Q: The target is an SHSP domain-containing protein from Pyrodictiaceae.

Target sequence: MSVYEDIRRRLERLRERIVREIDQAFSEMEEVMRLSWSPDGSIQPLYTMYEYPDRYIVLVDLAAADTSSLEVKATETRLVIEARLEREVSFSDLYGTSLGRSVTFRHYRHELPLPPDADPSAISVRVRPNKIVEIIIPKRRQ

Starting minibinder: MEELAKKLAEFLFSNSELAKGAKIIEVEKSSDYYDVELEDERGNLYVLRVYVLDGKIVRAAAEELPR

Structure prediction before any mutation:
């Protein structure tokens, strides 16, 4: 077996793993989307959650958003982040397909489950430079 | 439709602070969506999944992939 063929097989296995990781990353969200009732032209932003001994910090990348429109809502079990885009993004099919079939993307939206020890009543929200939204969620037991 | 998905990814990621310097490296088509894969300047991988319903792009979601 050639070194070239061995390298090809290794690259193919890596690609298959990446495809599986992509499918896993979206599978639970796709279940939620079917339950959320409508294709509303929303975009789930990139985000990262960090856990510290006394709090959680969620960073949300709202690139291209109008941060003055930011809304952060929390219940005991859920955190919802929404913000309008700076401008609507409209797409149409290329000429030769269905005319007038286009979607306008208007906003970011993401809904996160809260860990059970999070205290949503004490949430603080700060808009950082470069349109990063910092959401600090204290833990109930200090 | 692939080109539209790429333009959406460029719009969303061009000034992204979390995915700084992200560039498109691959686009995968499926029956219900396009996956636009991106790599940032540090080698982190991201996907913008662009959902299609009845021939229209209707939603998108960004995720970072584990290393």
């Amino acid at each position: 077996m050639s070194v070239y063929e061995d390298i090809r097989r290794r690259l193919e296995r890596l690609r298959e793993r990446i495809v599986r990781e992509i499918d896993q990353a979206f599978s639970e969200m796709e279940e939620v989307m079917r339950l959320s009732w409508s294709p509303d032209g929303s975009i789930q932003p990139l985000y990262t959650m960090y856990e510290y001994p006394d709090r959680y910090i969620v960073l949300v990348d709202l690139a291209a958003a109008d941060t003055s429109s930011l809304e952060v809502k929390a219940t005991e079990t859920r955190l919802v982040i929404e913000a309008r885009l700076e401008r609507e993004v409209s797409f149409s099919d290329l000429y030769g397909t269905s005319l007038g079939r286009s979607v306008t993307f208007r906003h970011y939206r993401h809904e996160l489950p809260l860990p059970p020890d999070a205290d949503p009543s004490a949430i603080s929200v700060r808009v950082r430079p470069n349109k990063i939204v910092e959401i600090i969620i204290p833990k109930r037991r200090q | 439709m692939e080109e539209l998905a790429k333009k959406l990814a460029e719009f969303l990621f061009s000034n992204s602070e979390l995915a700084k310097g992200a560039k498109i490296i691959e686009v995968e088509k499926s029956s219900d969506y396009y996956d636009v894969e991106l790599e940032d300047e540090r080698g982190n991988l991201y996907v913008l999944r662009v959902y299609v319903l009845d021939g229209k792009i209707v939603r998108a979601a960004a995720e970072e992939l584990p290393r």

A: Every structure and outcome here is a prediction, and none comes from measurement.

Q: What does L12Y, in the binder's first helix, do?

A: Predicted affinity increases. The leucine rests against the target's I43 and Y108. Tyrosine leaves I43 but keeps Y108, reaches P45, L46 and A63, and hydrogen-bonds to the target backbone at L46 and D61. The likely advantage is a ring that covers more nonpolar surface, tipped with a hydroxyl that finds polar partners. This variant becomes the current lead.

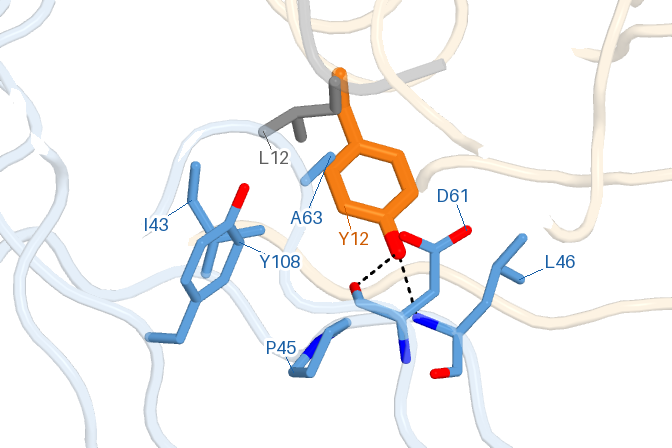
L12Y, with the old side chain in gray, the new one in orange, and target residues I43, P45, L46, D61, A63 and Y108 in blue. In every panel, a dashed line is a polar contact in that particular model; the description keeps to bonds found in a majority of the models.

Q: How about E17T in the loop after that helix, with E37D in the second strand?

A: The variant performs about the same in silico, so the lead stays. T17 keeps the contacts with the target's D61, N130 and I132, and adds a hydrogen bond to the N130 backbone. The shorter D37 loses the salt bridge to the target's R15. The effects may cancel, or both may be small.

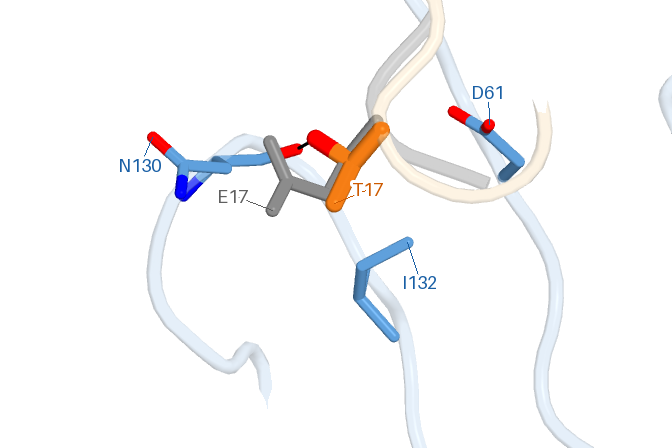
E17T beside the target's D61, N130 and I132.

Q: And Y12K with N15F, both in the first helix?

A: By the model, this variant is far less likely to bind, and it is dropped. No reliable complex emerges, so there are no new contacts to read. In the lead, N15 lies against the target's A63 and A64. Phenylalanine may crowd that spot, and a charged lysine may replace the tyrosine ring poorly, but the two cannot be separated.

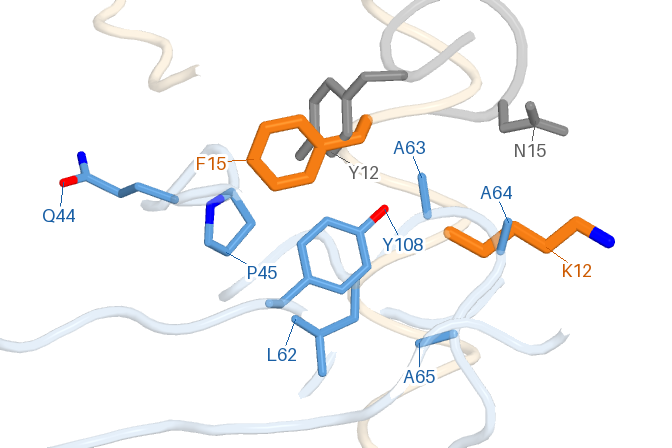
Y12K and N15F laid onto the lead's pose, near the target's P45, A63, A64 and Y108.

Q: What happens with E64M, in the fourth strand?

A: Predicted affinity is essentially unchanged, and the mutation is not kept. Glutamate and methionine both only graze the target's L46, so a more hydrophobic side chain seems to have little to bury here.

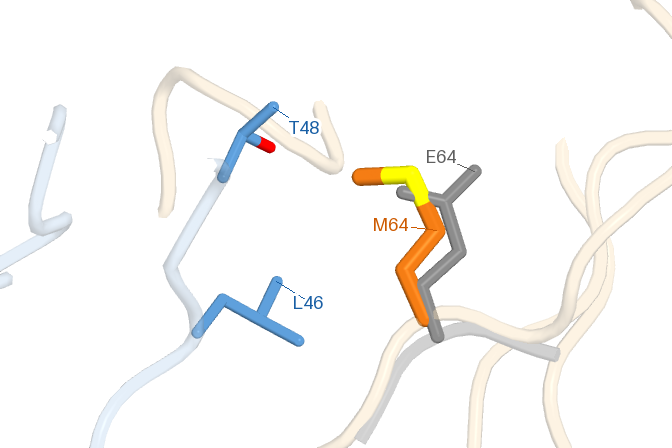
E64M near the target's L46 and T48.

Q: What about L65N, in the loop at the binder's C-terminus?

A: It underperforms in silico and is set aside. Leucine leans on I22 in a target helix, whereas the polar asparagine finds no lasting partner. The binder's E28 and E37 also lose their salt bridges to the target's R15, suggesting that the leucine helps hold this side of the interface together.

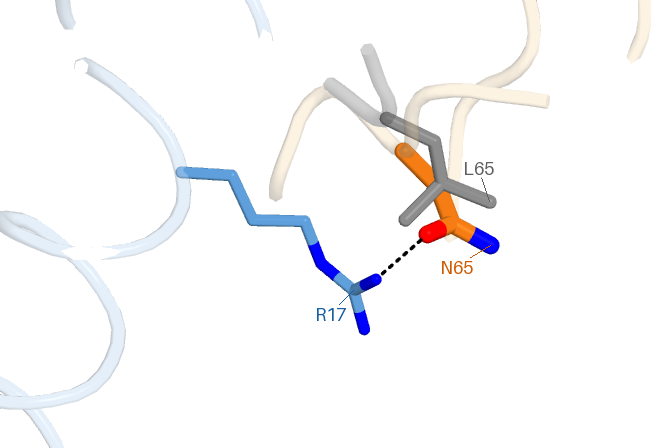
L65N with the target's R17, the old binder laid onto the new pose.

Q: How does Y12L fare together with A61E, in the fourth strand?

A: Predicted affinity falls sharply, so the lead stands. Leucine returns to the target's I43 and Y108, giving up the tyrosine's wider reach and backbone hydrogen bonds. E61 keeps the alanine's contact with the target's Q44 but loses F26, and the binder shifts. The first variant already favors tyrosine over leucine, and a charge beside a hydrophobic helix face probably adds to the cost.

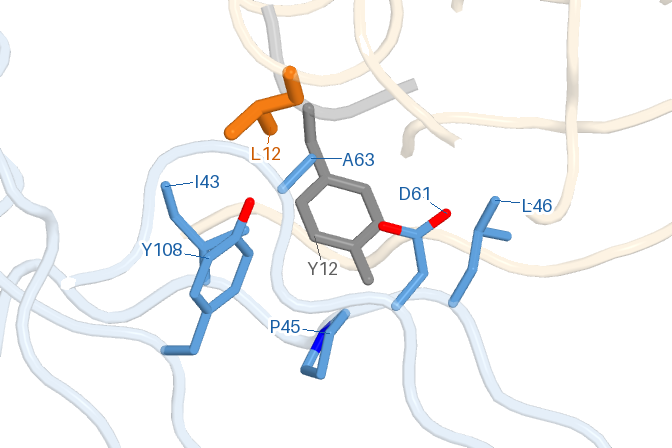
Y12L among the target's I43, P45, L46, D61, A63 and Y108.

Q: And A61L by itself?

A: The model makes it less likely to bind, and alanine stays. Leucine retains the target's F26 and Q44 and adds M33, but the binder's Y51 loses its packing against the target's M29 and E30, and its E63 leaves the target's A25. Extra bulk may push neighbors off the target helix, which would fit the glutamate result too.

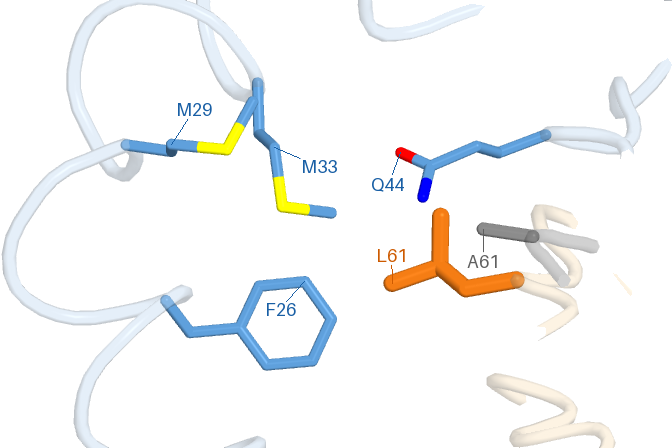
A61L with the target's F26, M29, M33 and Q44.

Q: What comes of L18R in the loop after the helix, plus V58Y in the fourth strand?

A: There is no real change in predicted affinity, and neither is adopted. R18 keeps the target's L46 and D61, and trades I132 for hydrogen bonds to T48 and the Y47 backbone. Y58 touches the target's W37 instead of P39, while its backbone still pairs with G41. Both positions appear to have some room for substitution, although a gain could be masking a loss.

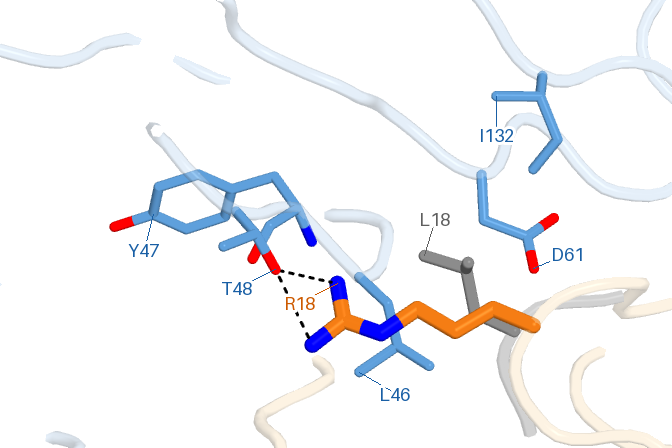
L18R with the target's L46, Y47, T48, D61 and I132.

Q: What about L8M in the first helix with V47Y in the third strand?

A: This pair underperforms in silico and is discarded. M8 keeps the target's F91 and swaps F105 for I43 and V103. Valine at 47 nestles against the target's I22 and F26, but tyrosine makes no steady contact, and the binder moves. The ring may be too large for that site, though the methionine could also contribute.

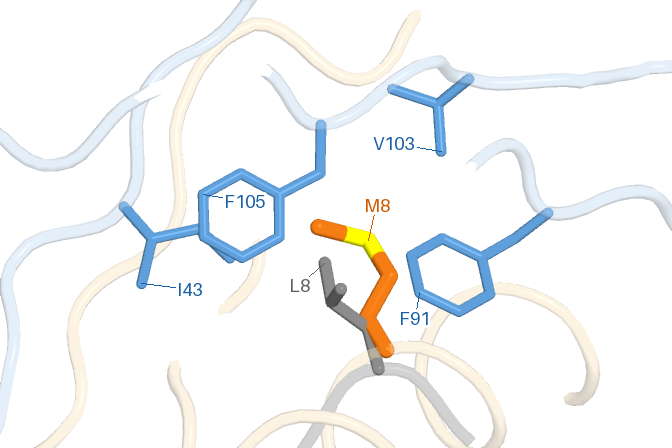
L8M among the target's I43, F91, V103 and F105.

Q: And Y12E with L45S, in the third strand?

A: The variant is much less likely to bind, by the model, and is not kept. It yields no dependable pose. Glutamate would put a negative charge into the tyrosine's largely nonpolar site, near the target's D61. The binder's L45 has no stable target contact in the lead, so any harm from serine might come through the binder's own fold.

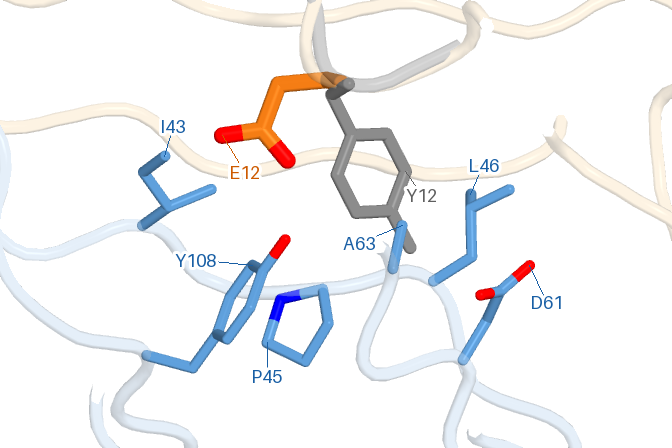
Y12E laid onto the lead's pose, with the target's P45, L46, D61, A63 and Y108.

Q: How do E17Q and V47W do together?

A: Predicted affinity decreases, leaving the lead as it is. Q17 preserves the glutamate's contacts with the target's D61, N130 and I132. W47 loses the target's I22 and F26, and the pose shifts. The resemblance to V47Y points toward aromatic bulk at 47 as the problem, although neither mutation appears alone.

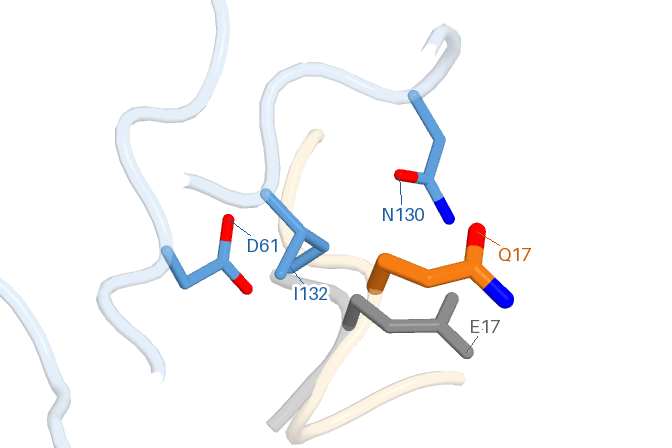
E17Q beside the target's D61, N130 and I132.

Q: What about F11L, in the first helix, with E17Y?

A: The result is a variant that underperforms in silico, so it is dropped. Phenylalanine spans the target's A64, L85 and V89, while leucine merely brushes S90. The binder's L4 also comes away from the target's F91 and D93. Y17 keeps the same partners as glutamate, which makes the lost ring at 11 the likelier cause.

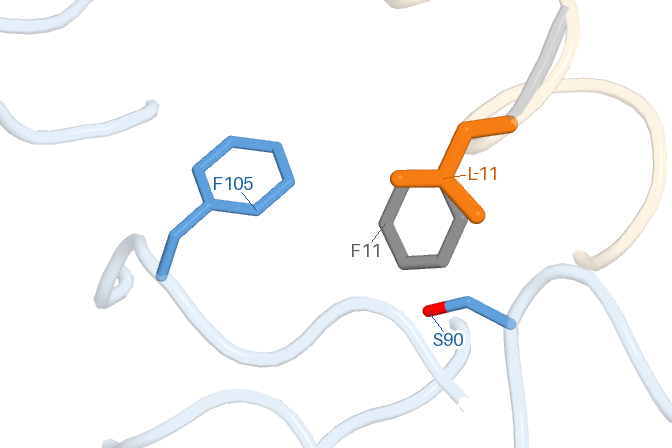
F11L near the target's S90 and F105, the old binder laid onto the new pose.

Q: What does R49Y do, in the third strand?

A: By the model, it is less likely to bind, and arginine stays. R49 forms salt bridges with the target's D23 and E30 and lies against F26. Tyrosine holds none of these, and the binder shifts. A long, positive side chain seems well matched to a helix face where acidic residues flank an aromatic ring.

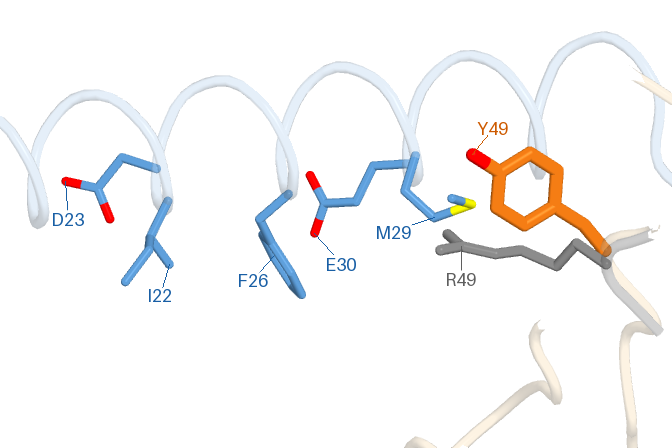
R49Y with the target's I22, D23, F26, M29 and E30.

Q: And L4E in the first helix, with E63I in the fourth strand?

A: This variant outperforms the current lead in silico and replaces it. E4 keeps the target's F91 but leaves S92 and D93. I63 keeps the target's F26, giving up A25 and a hydrogen bond to Q44. Elsewhere, the binder's E17 gains a hydrogen bond to the target's N130, while its R49 loses the bridge to the target's E30.

These contacts do not clearly explain the gain. Isoleucine suits both a strand and a nonpolar neighbor, and glutamate suits the start of a helix, but neither can be credited individually.

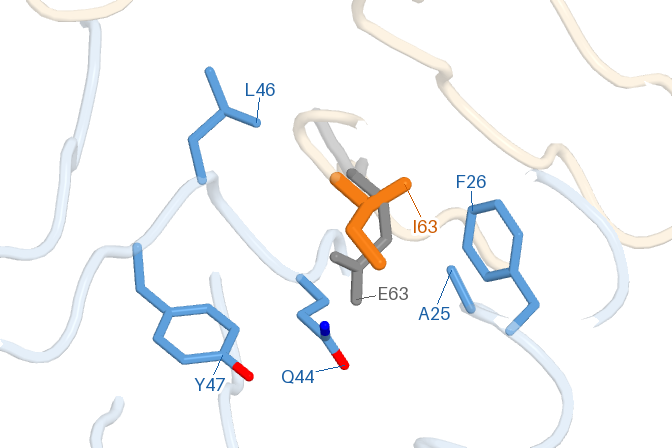
E63I near the target's A25, F26, Q44 and L46.

Q: How does E4T fare with F11I?

A: Predicted affinity drops steeply, and both are rejected. T4 still touches the target's F91, but I11 retains only V89, losing A64 and L85. As with leucine, an aliphatic side chain seems unable to cover what phenylalanine does. Both new residues are also beta-branched, which could weaken the helix.

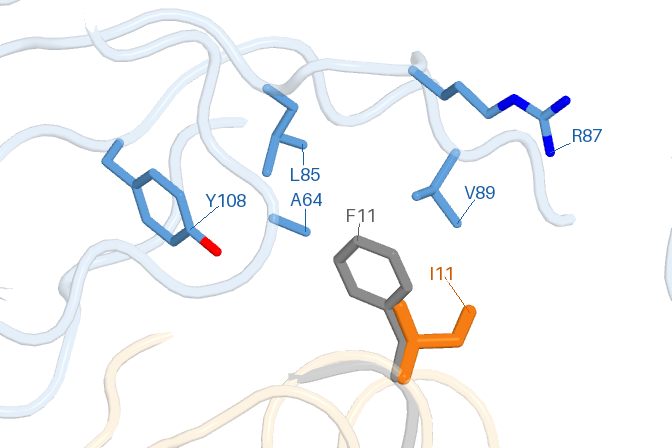
F11I among the target's A64, L85, R87, V89 and Y108.

Q: What about V58I alone?

A: It underperforms in silico and is not carried forward. Isoleucine keeps the target's W37 and P39 and the backbone pairing with G41, but loses V103. The binder's L53 also slips off the target's P39. Size alone is an unlikely explanation, since the variant with tyrosine here holds level, so the particular fit may matter more.

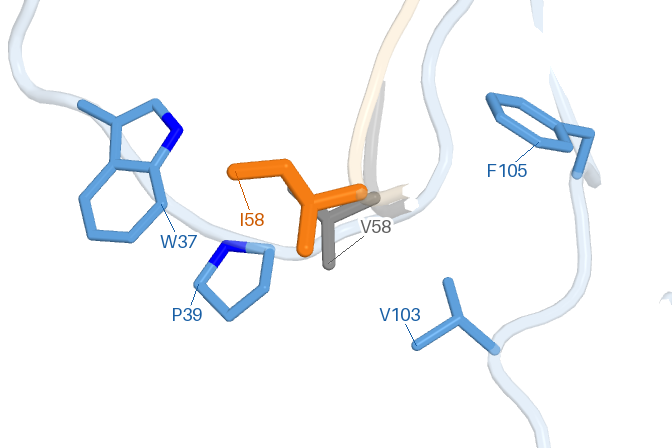
V58I with the target's W37, P39, V103 and F105.

Q: And Y12F with L18F?

A: The model finds this variant far less likely to bind, with no credible pose, so the lead remains. F12 lacks the hydroxyl that can bond to the target backbone, and F18 puts a rigid ring where leucine meets the target's L46, D61 and I132. The starting design docks without that hydroxyl, so its loss is probably not the whole story.

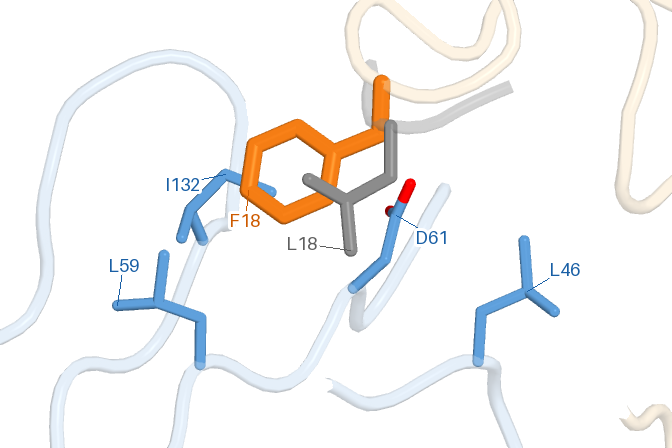
L18F laid onto the lead's pose, near the target's L46, L59, D61 and I132.

Q: What happens with E28M, in the first strand, and V58R?

A: Predicted affinity rises, and the variant becomes the current lead. R58 leaves the target's W37, P39 and V103 to form a salt bridge with D40, still pairing its backbone with G41. M28 gives up a salt bridge to the target's R15 and only skims R15, V19 and I22. The new charge pair is a plausible source of the gain, though the mutations are not tested separately.

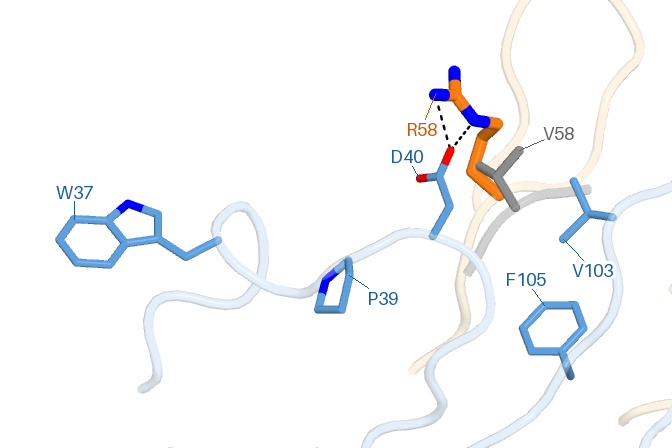
V58R with the target's W37, P39, D40, V103 and F105.

Q: Which design is best overall?

A: That last variant, which carries L4E, L12Y, E28M, V58R and E63I. It far outperforms the starting design in silico, and its interface is predicted with confidence.

Final sequence: MEEEAKKLAEFYFSNSELAKGAKIIEVMKSSDYYDVELEDERGNLYVLRVYVLDGKIRRAAAIELPR

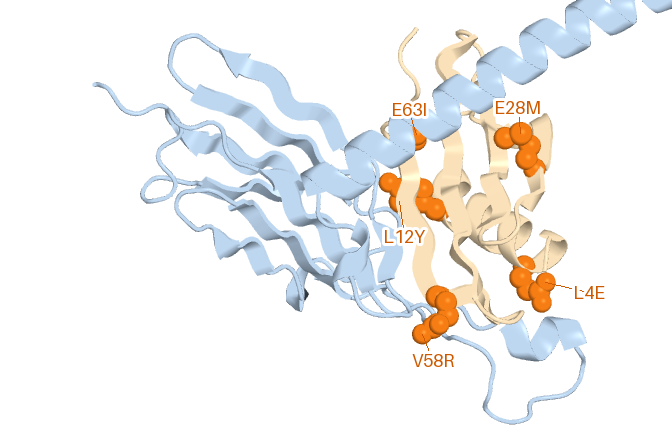
The final complex, with the target in pale blue, the binder in pale orange, and side chains that differ from the start as orange spheres.

Q: What does this target want from a binder?

A: The predictions favor a strand, binder positions 58 to 62, whose backbone pairs with the target's G41, S42 and Q44, with hydrophobic packing on either side. On one side, the binder's helix does best with tyrosine at 12, which combines packing with hydrogen bonds to the target backbone, and phenylalanine at 11, against the target's A64, L85 and V89. The binder's L8 and L18 add nonpolar contact nearby.

On the other side, the target's I22 and F26 suit modest aliphatic side chains, as in the binder's V47, I63 and L65, with a small alanine at 61. Arginine is favored at 49, facing the target's D23, and probably at 58, facing its D40. Positions 17 and 64 appear more forgiving.

The predictions argue against bulk at 61, a polar residue at 65, and replacing R49 with tyrosine. On evidence from paired mutations, they also disfavor charges at 12, aliphatic replacements for F11, and large aromatic rings at 47.